Substitutions in an antibody Fv against an archaeal DUF2203 protein

The target was an archaeal protein containing a DUF2203 domain, and this sequence may represent just one domain of it: MKKRYFTLEEAENLLPEISIKLNKLIRISKAIQLFNKVEIDYEDEFEFITQEINSRKSSHKLYYEFYALLEEVLNYGAIVKDLNFGLVDFYSKHNNKEIFLCWQLGENKIKYWHESDSGYDERKPIELLNKA

The site was mostly helical, with a strand and loop alongside, and mixed charged side chains with hydrophobic ones. The binder was an antibody Fv with a heavy chain (HC) and a light chain (LC), starting from: VH: EVQLQESGPSLVKPSQTLSLTCSVTGDSKDDDDWSWIRKFPGNKLEYMGYILFEDVTFYHPSLKSRISITRDTSKNQYYLQLNSVTTEDTATYYCASEESLVWGAGTTVTVSS VL: DIVLTQSPATLSVTPGDSVSLSCRASQSIMSLLHWYQQKSHESPRLLIKYASMRASGIPSRFSGSGSGTDFTLSINSVETEDFGMYFCQQVNGLFFTFGGGTKLEIK

Predicted starting complex, target first:
């Protein structure tokens, strides 16, 4: 995978596609959690073994597809910082320094950014990038 | 773009199994997740369930004992089976893509003696 | 289960009016909400995805806003083709649900 730097407009143009993929990632993640939480009580050993095998097969399918989809999102240049909050960063540059454009699922524009050594809590309004 | 068309019987007797087919045409290469939704008389919509890649399925809890969603990827078709129907299952049935958010035209099914 | 409450149930307007339709969730769904339009004898048509993103081909007079539990679909200057049913759908988690709908009708 190759690191890319995005302008604000380039990153914003990707948001519709990233939103679809990110929602699917969240959905798969919750499905995995559901399969991992259920412990089933069975009346005979054959039925127990059969259901356990099926449950493990389903869980492995979900894990494979989760990471395949996460790779697709990364190939768009989007870094998933917190899946449960739908938080995504894009690499960008400002005054020849590396920054992150910070976006959250559901926002139709990127409103915040932060420096490469900080995070969500230290994000700044996008308007500050317009100042020389 | 993806196009969906439902087909199946318009009339089913109580206690029988309702079987519907969703046929997918057009550019569906990026669409893997398919759902069934129904609209009751009175305009109430119910999400029945969906099938993910590799035949992983999720069903509305109230239908879980009666519903089955399956696929045949070689025919580009998806199937709904609803067992032991009653008159309360009378509705218009739709299939939809969860990626493209495109719905089929719908097929009306009446459950009546 | 996440319950979506749409209000009002019916909204009577004259073409040219601007209107707002409400959808309220029983718990936070972030922005994982879609808006659909359904005219008589047609399939539902996607208007807004993820609370505020207009779907391809949807006129700019349609807009969505909100997050968490309170969501609004706005139609600026209603046209005669806009009359019909409007549904919200939440897609937070594994089990999706719809609102009861709002009927937009000519006064």

Numbering runs sequentially along each chain. Binder residues carry HC or LC, and unlabelled residues belong to the target. All structures and changes in binding were computed, and none was measured.

In the first trial, LC p.Val91Thr and LC p.Phe95Ile greatly strengthened the predicted association relative to the starting design. LC Val91 had only grazed Asn23, whereas threonine, similar in size but carrying a hydroxyl, hydrogen bonded to it, with a backbone bond as well. LC position 95 had no steady contact before or after. Giving the Asn23 amide a polar partner plausibly helped, though neither substitution was tested alone. Both were carried forward into the running best.

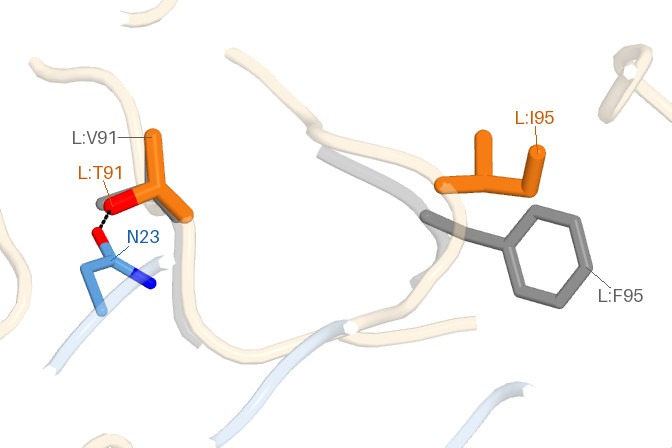
LC p.Val91Thr and LC p.Phe95Ile with Asn23, showing old side chains in gray, new ones in orange and target residues in blue. Only one of the repeated predictions is pictured each time, with dashes for its possible hydrogen bonds; a bond that most other predictions lack is treated as absent in the text.

With HC p.Asp31Arg and HC p.Phe58Leu, predicted engagement of the target waned. The arginine formed salt bridges with Glu65 and Glu72, where the aspartate had no steady contact. However, the leucine kept only Phe35 of the ring's two partners, losing Ala31, and LC Thr91 lost its backbone bond to Asn23. These losses may have outweighed the new charge pairs.

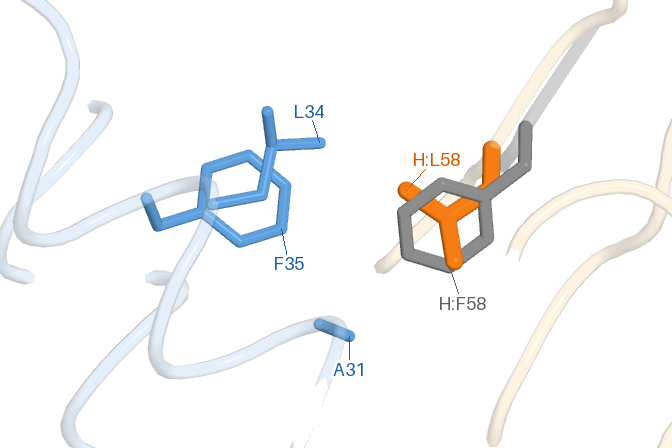
HC p.Phe58Leu with Ala31, Leu34 and Phe35.

In silico, HC p.Phe53Asp with LC p.Ser31Thr lowered affinity. HC Phe53 had rested against Lys24, Leu62 and Glu65, and the aspartate gave this up while placing a negative charge near Glu65. The threonine kept the serine's hydrogen bond to the Leu105 backbone and added packing, so repulsion at HC position 53 seemed the likelier cause.

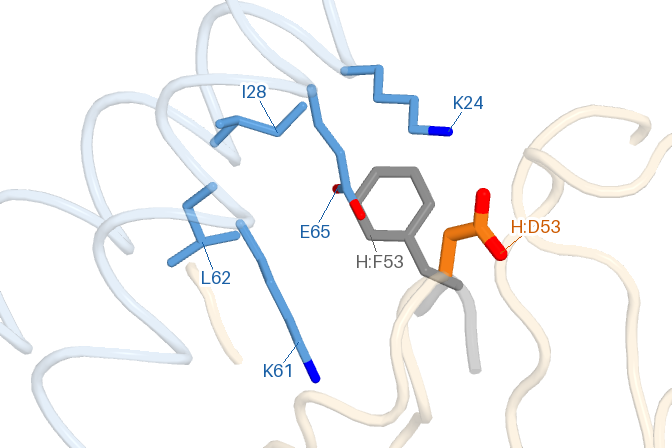
HC p.Phe53Asp with Lys24, Leu62 and Glu65.

When HC p.Phe53Leu and HC p.Phe58Ile were introduced, the modelled complex was weaker. Of its former partners, HC position 53 retained only Glu65, while HC position 58 left Ala31 and Phe35 and just brushed Leu34. The smaller side chains apparently covered less surface than the two rings.

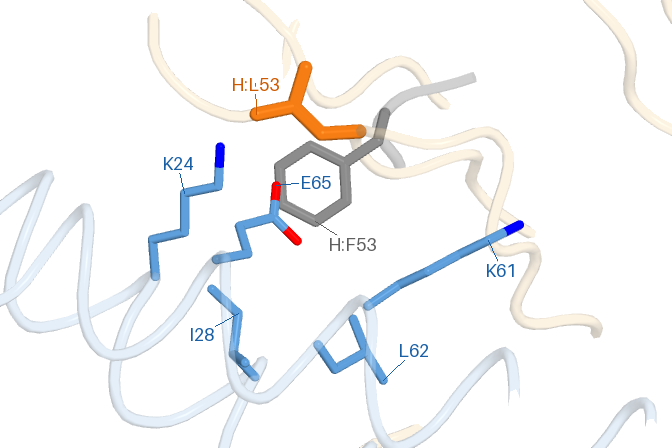
HC p.Phe53Leu with Lys24, Leu62 and Glu65.

Relative to the running best, pairing HC p.Phe53Leu with LC p.Ser31Arg weakened the predicted association. The leucine again reached only Glu65. The arginine traded the serine's bond to the Leu105 backbone for packing against Gln104, and nearby LC contacts with Leu15, Ile20 and Asn23 disappeared, suggesting that its bulk shifted the neighbouring loops.

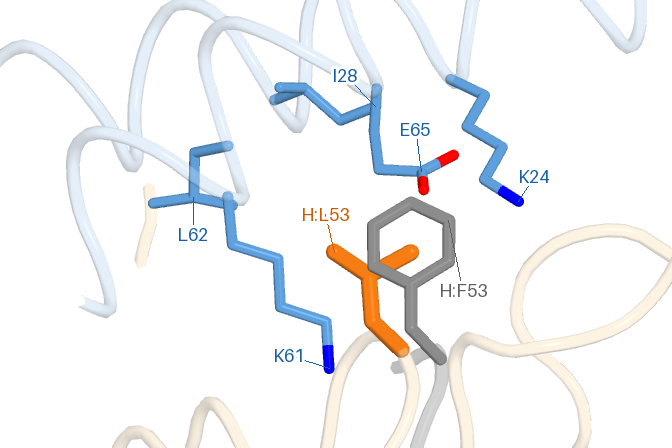
HC p.Phe53Leu with Lys24, Lys61, Leu62 and Glu65.

Computed engagement by the HC p.Asp32Ser and LC p.Leu94Val variant fell. The serine reduced a salt bridge with Lys24 to a hydrogen bond. In CDR-L3, the shorter valine held Lys30 and Leu34 but lost Ala31. Either change could have contributed.

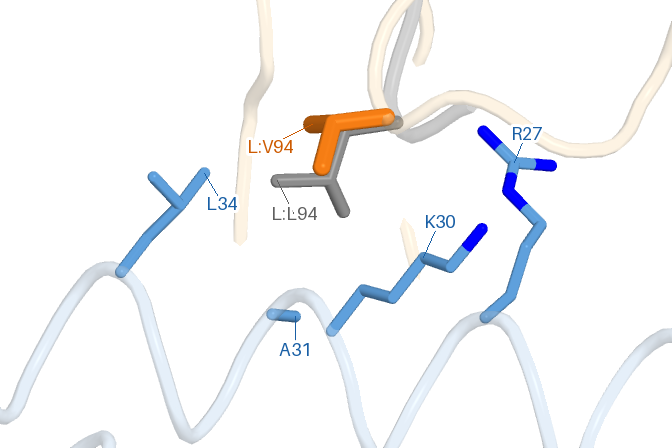
LC p.Leu94Val with Lys30, Ala31 and Leu34.

LC p.Met30Leu with LC p.Leu94Val was predicted to lower affinity sharply. LC Met30, in CDR-L1, had lain against Ile26, Asn84 and Phe85, but leucine hardly reached the first two and lost the third. The valine kept only Lys30. Methionine's long, flexible side chain probably fitted its patch better than a branched one.

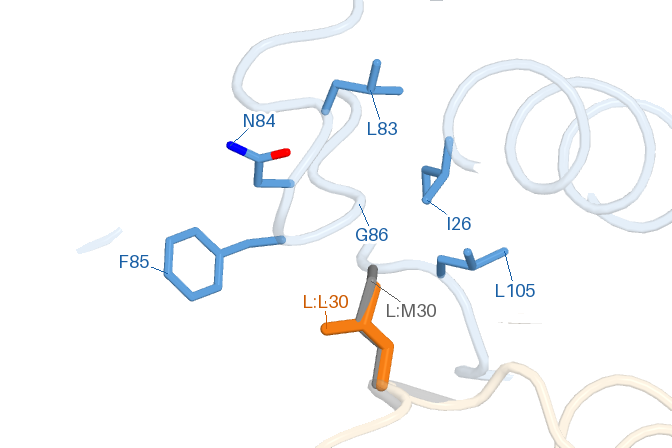
LC p.Met30Leu with Ile26, Asn84 and Phe85.

Introducing LC p.Met30Ile and LC p.Phe96Gln loosened the modelled complex. Isoleucine kept Asn84 and Phe85 but lost Ile26. LC Phe96 had packed against Arg27, a favourable pairing of aromatic ring and arginine, whereas glutamine scarcely met it. Both losses were plausible causes.

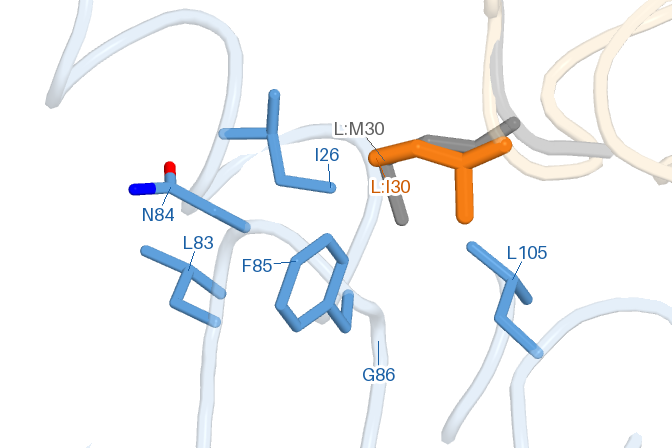
LC p.Met30Ile with Ile26, Asn84 and Phe85.

Against the running best, HC p.Phe53Ala with HC p.Glu99Asp left the predicted association about the same, and neither was kept. Alanine gave up nearly all the ring's packing, while aspartate preserved the Ile20 contact and Lys24 salt bridge. The contacts did not explain why alanine was tolerated when the leucine variants had suffered, but the ring was evidently dispensable in this pairing.

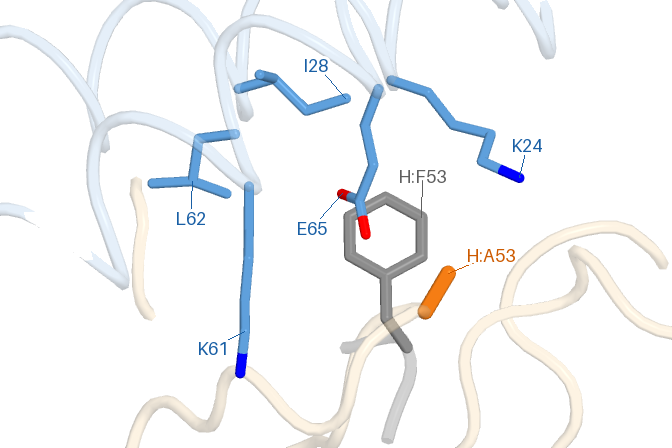
HC p.Phe53Ala with Lys24, Leu62 and Glu65.

Predicted engagement by the LC p.Leu32Glu and LC p.Leu94His variant dropped steeply. LC Leu32 had packed against Asn23 and Leu105, and LC Leu94 against Lys30, Ala31 and Leu34. The variant could not be placed reliably, so its contacts were unknown. Putting charged or polar groups into two packing positions may have been too costly.

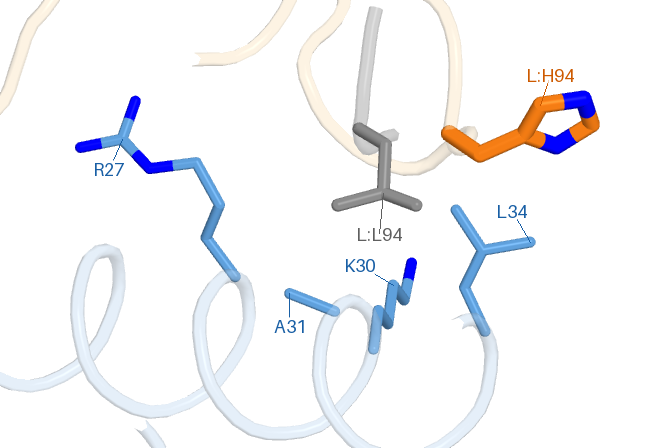
LC p.Leu94His, laid onto the earlier design's pose, with Lys30, Ala31 and Leu34.

In silico, HC p.Glu99Arg with LC p.Leu94Gln reduced affinity. The arginine swapped the Lys24 salt bridge for one with Glu17 and brought a positive charge close to Lys21. The glutamine bonded to the Lys30 backbone but lost the leucine's packing, and HC Asp33 lost its salt bridge with Arg27. The new polar contacts apparently did not make up for this.

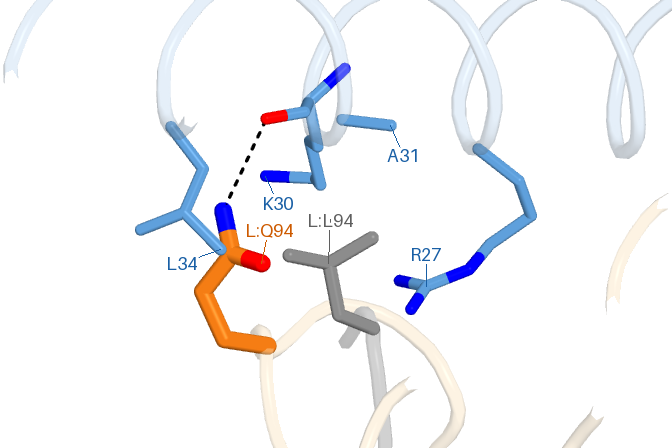
LC p.Leu94Gln with Lys30, Ala31 and Leu34.

When LC p.Asn92Tyr and LC p.Gly93Asp were introduced, the modelled complex was tighter. Tyrosine replaced the asparagine's hydrogen bonds to Lys30 with packing against Ile26 and Lys30, chemistry that suits an isoleucine and the hydrocarbon stem of a lysine. The aspartate, like the glycine, only skimmed Lys30, although its charge may have helped. LC Ser52 also gained contacts with Asn108. The credit could not be divided, and both substitutions joined the running best.

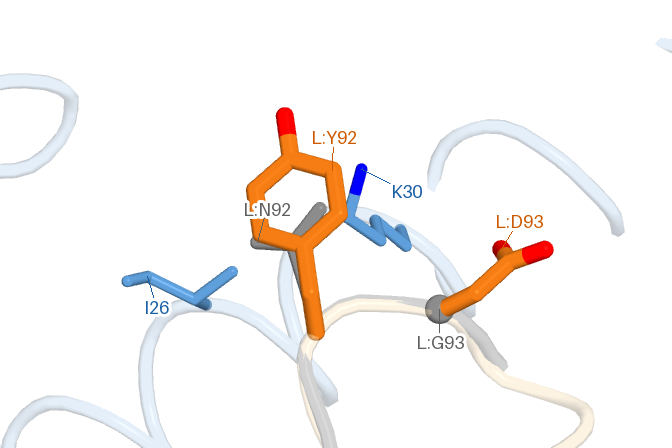
LC p.Asn92Tyr and LC p.Gly93Asp with Ile26 and Lys30.

Relative to this new running best, LC p.Met30Leu with LC p.Leu94Val weakened the predicted association. Leucine again made only glancing contact with the methionine's patch. LC position 94 exchanged Arg27 for Leu34 while keeping Lys30 and Ala31, and LC Ser52 let go of Asn108. The clearer local loss was at LC position 30.

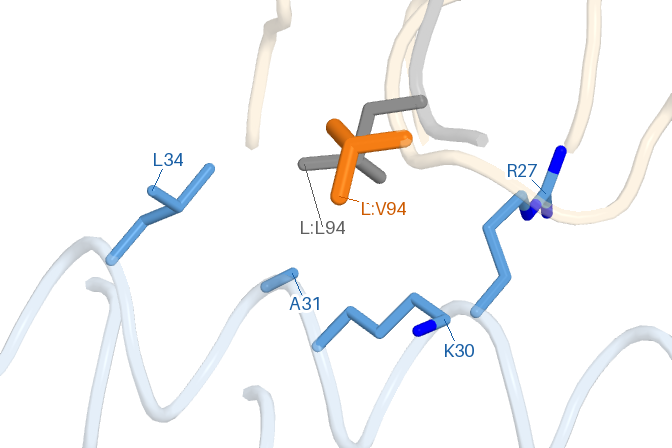
LC p.Leu94Val with Arg27, Lys30, Ala31 and Leu34.

With LC p.Leu32Val and LC p.Tyr50Asp, computed engagement declined. Valine fell almost out of reach of Asn23 and Leu105. Aspartate hydrogen bonded to Asn23 and met Leu105, but gave up the tyrosine's broad contact along Ser19, Ile20 and Asn23. This surface seemed to prefer larger side chains.

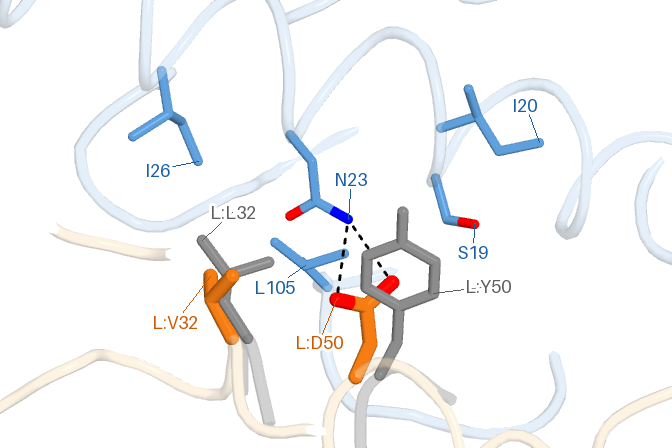
LC p.Tyr50Asp and LC p.Leu32Val with Ser19, Ile20, Asn23 and Leu105.

HC p.Glu54Lys with LC p.Met30Glu was predicted to lower affinity greatly. HC Glu54 had only brushed Lys61, and lysine made no steady contact. The new LC glutamate lost Ile26 and hardly touched Asn84 or Phe85. A charge was probably ill suited to that largely hydrophobic patch, though the HC charge reversal may have added to the cost.

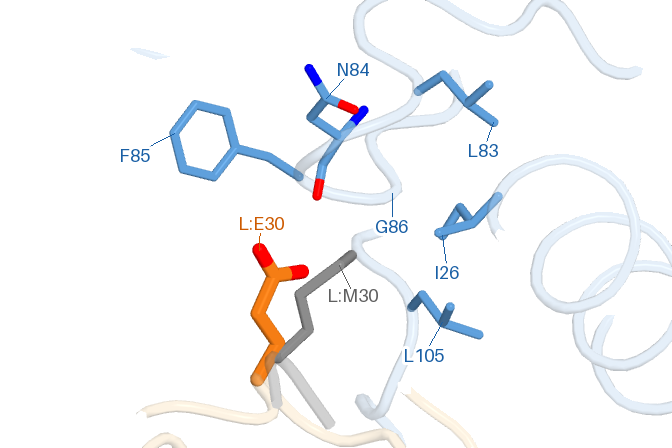
LC p.Met30Glu with Ile26, Asn84 and Phe85.

With HC p.Glu99Asp and LC p.Leu94Val, the modelled complex was essentially no different, and the running best stayed. Aspartate kept the Ile20 contact, and valine again traded Arg27 for Leu34. Valine was thus tolerable here, which suggested that LC p.Met30Leu drove the earlier loss on this background, unless the aspartate was masking a cost.

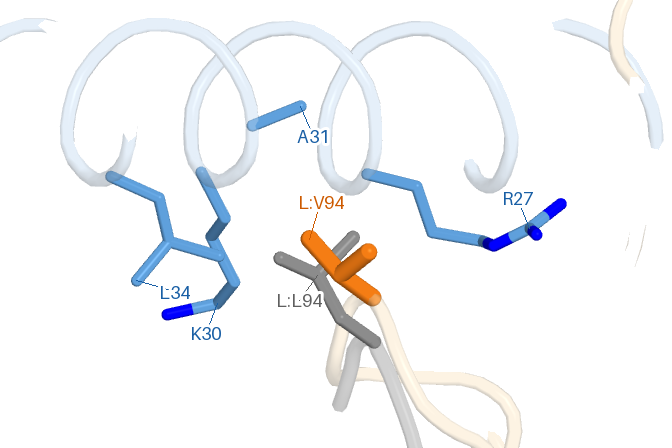
LC p.Leu94Val with Arg27, Lys30, Ala31 and Leu34.

Relative to the running best, HC p.Glu54Leu with HC p.Glu99Asp did not appreciably alter the predicted association. Leucine turned a faint contact with Lys61 into packing, and aspartate added a Lys24 salt bridge, while LC Ser52 lost its backbone bond to Asn108. The gains may have been small or offset, and neither substitution was kept.

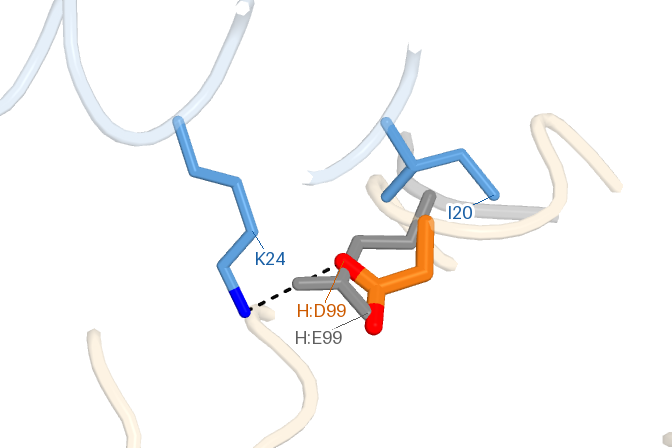
HC p.Glu99Asp with Ile20 and Lys24.

The overall best design carried LC p.Val91Thr, p.Asn92Tyr, p.Gly93Asp and p.Phe95Ile, all in CDR-L3, with the HC unchanged. It had a confidently modelled interface and was predicted to bind far better than the start: VH: EVQLQESGPSLVKPSQTLSLTCSVTGDSKDDDDWSWIRKFPGNKLEYMGYILFEDVTFYHPSLKSRISITRDTSKNQYYLQLNSVTTEDTATYYCASEESLVWGAGTTVTVSS VL: DIVLTQSPATLSVTPGDSVSLSCRASQSIMSLLHWYQQKSHESPRLLIKYASMRASGIPSRFSGSGSGTDFTLSINSVETEDFGMYFCQQTYDLIFTFGGGTKLEIK

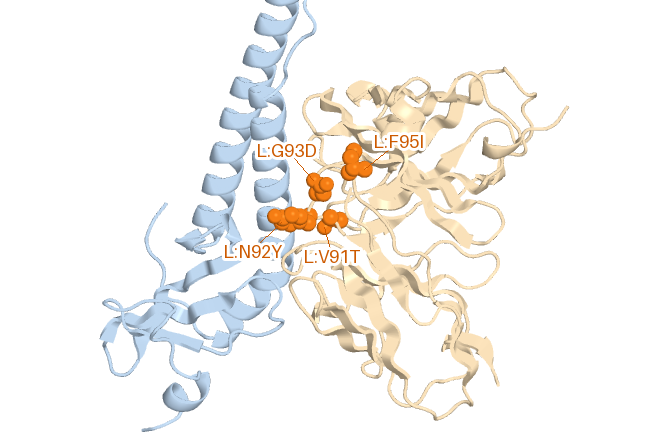
The whole final complex, with the target pale blue, the binder pale orange and side chains that differ from the start as orange spheres.

Because substitutions came in pairs, the preferences at single positions remained inferences. The predictions favoured a small hydrogen-bonding side chain at LC 91 for Asn23, an aromatic at LC 92 over Ile26 and Lys30, and methionine at LC 30 against Ile26, Asn84 and Phe85. Around these, they favoured keeping LC Leu32 on Asn23 and Leu105, LC Tyr50 along Ser19, Ile20 and Asn23, LC Phe96 on Arg27, and a hydrophobic LC 94 near Lys30 and Ala31. On the HC, they favoured phenylalanine at 58 and acidic residues at 32, 33 and 99, facing the basic stretch around Lys24 and Arg27.

They disfavoured branched or charged replacements for LC Met30, polar residues at LC 32 and 94, an acid at HC 53 beside Glu65, and arginine at HC 99. Above all, the predictions favoured preserving close packing, since new salt bridges and hydrogen bonds did not rescue variants that gave it up.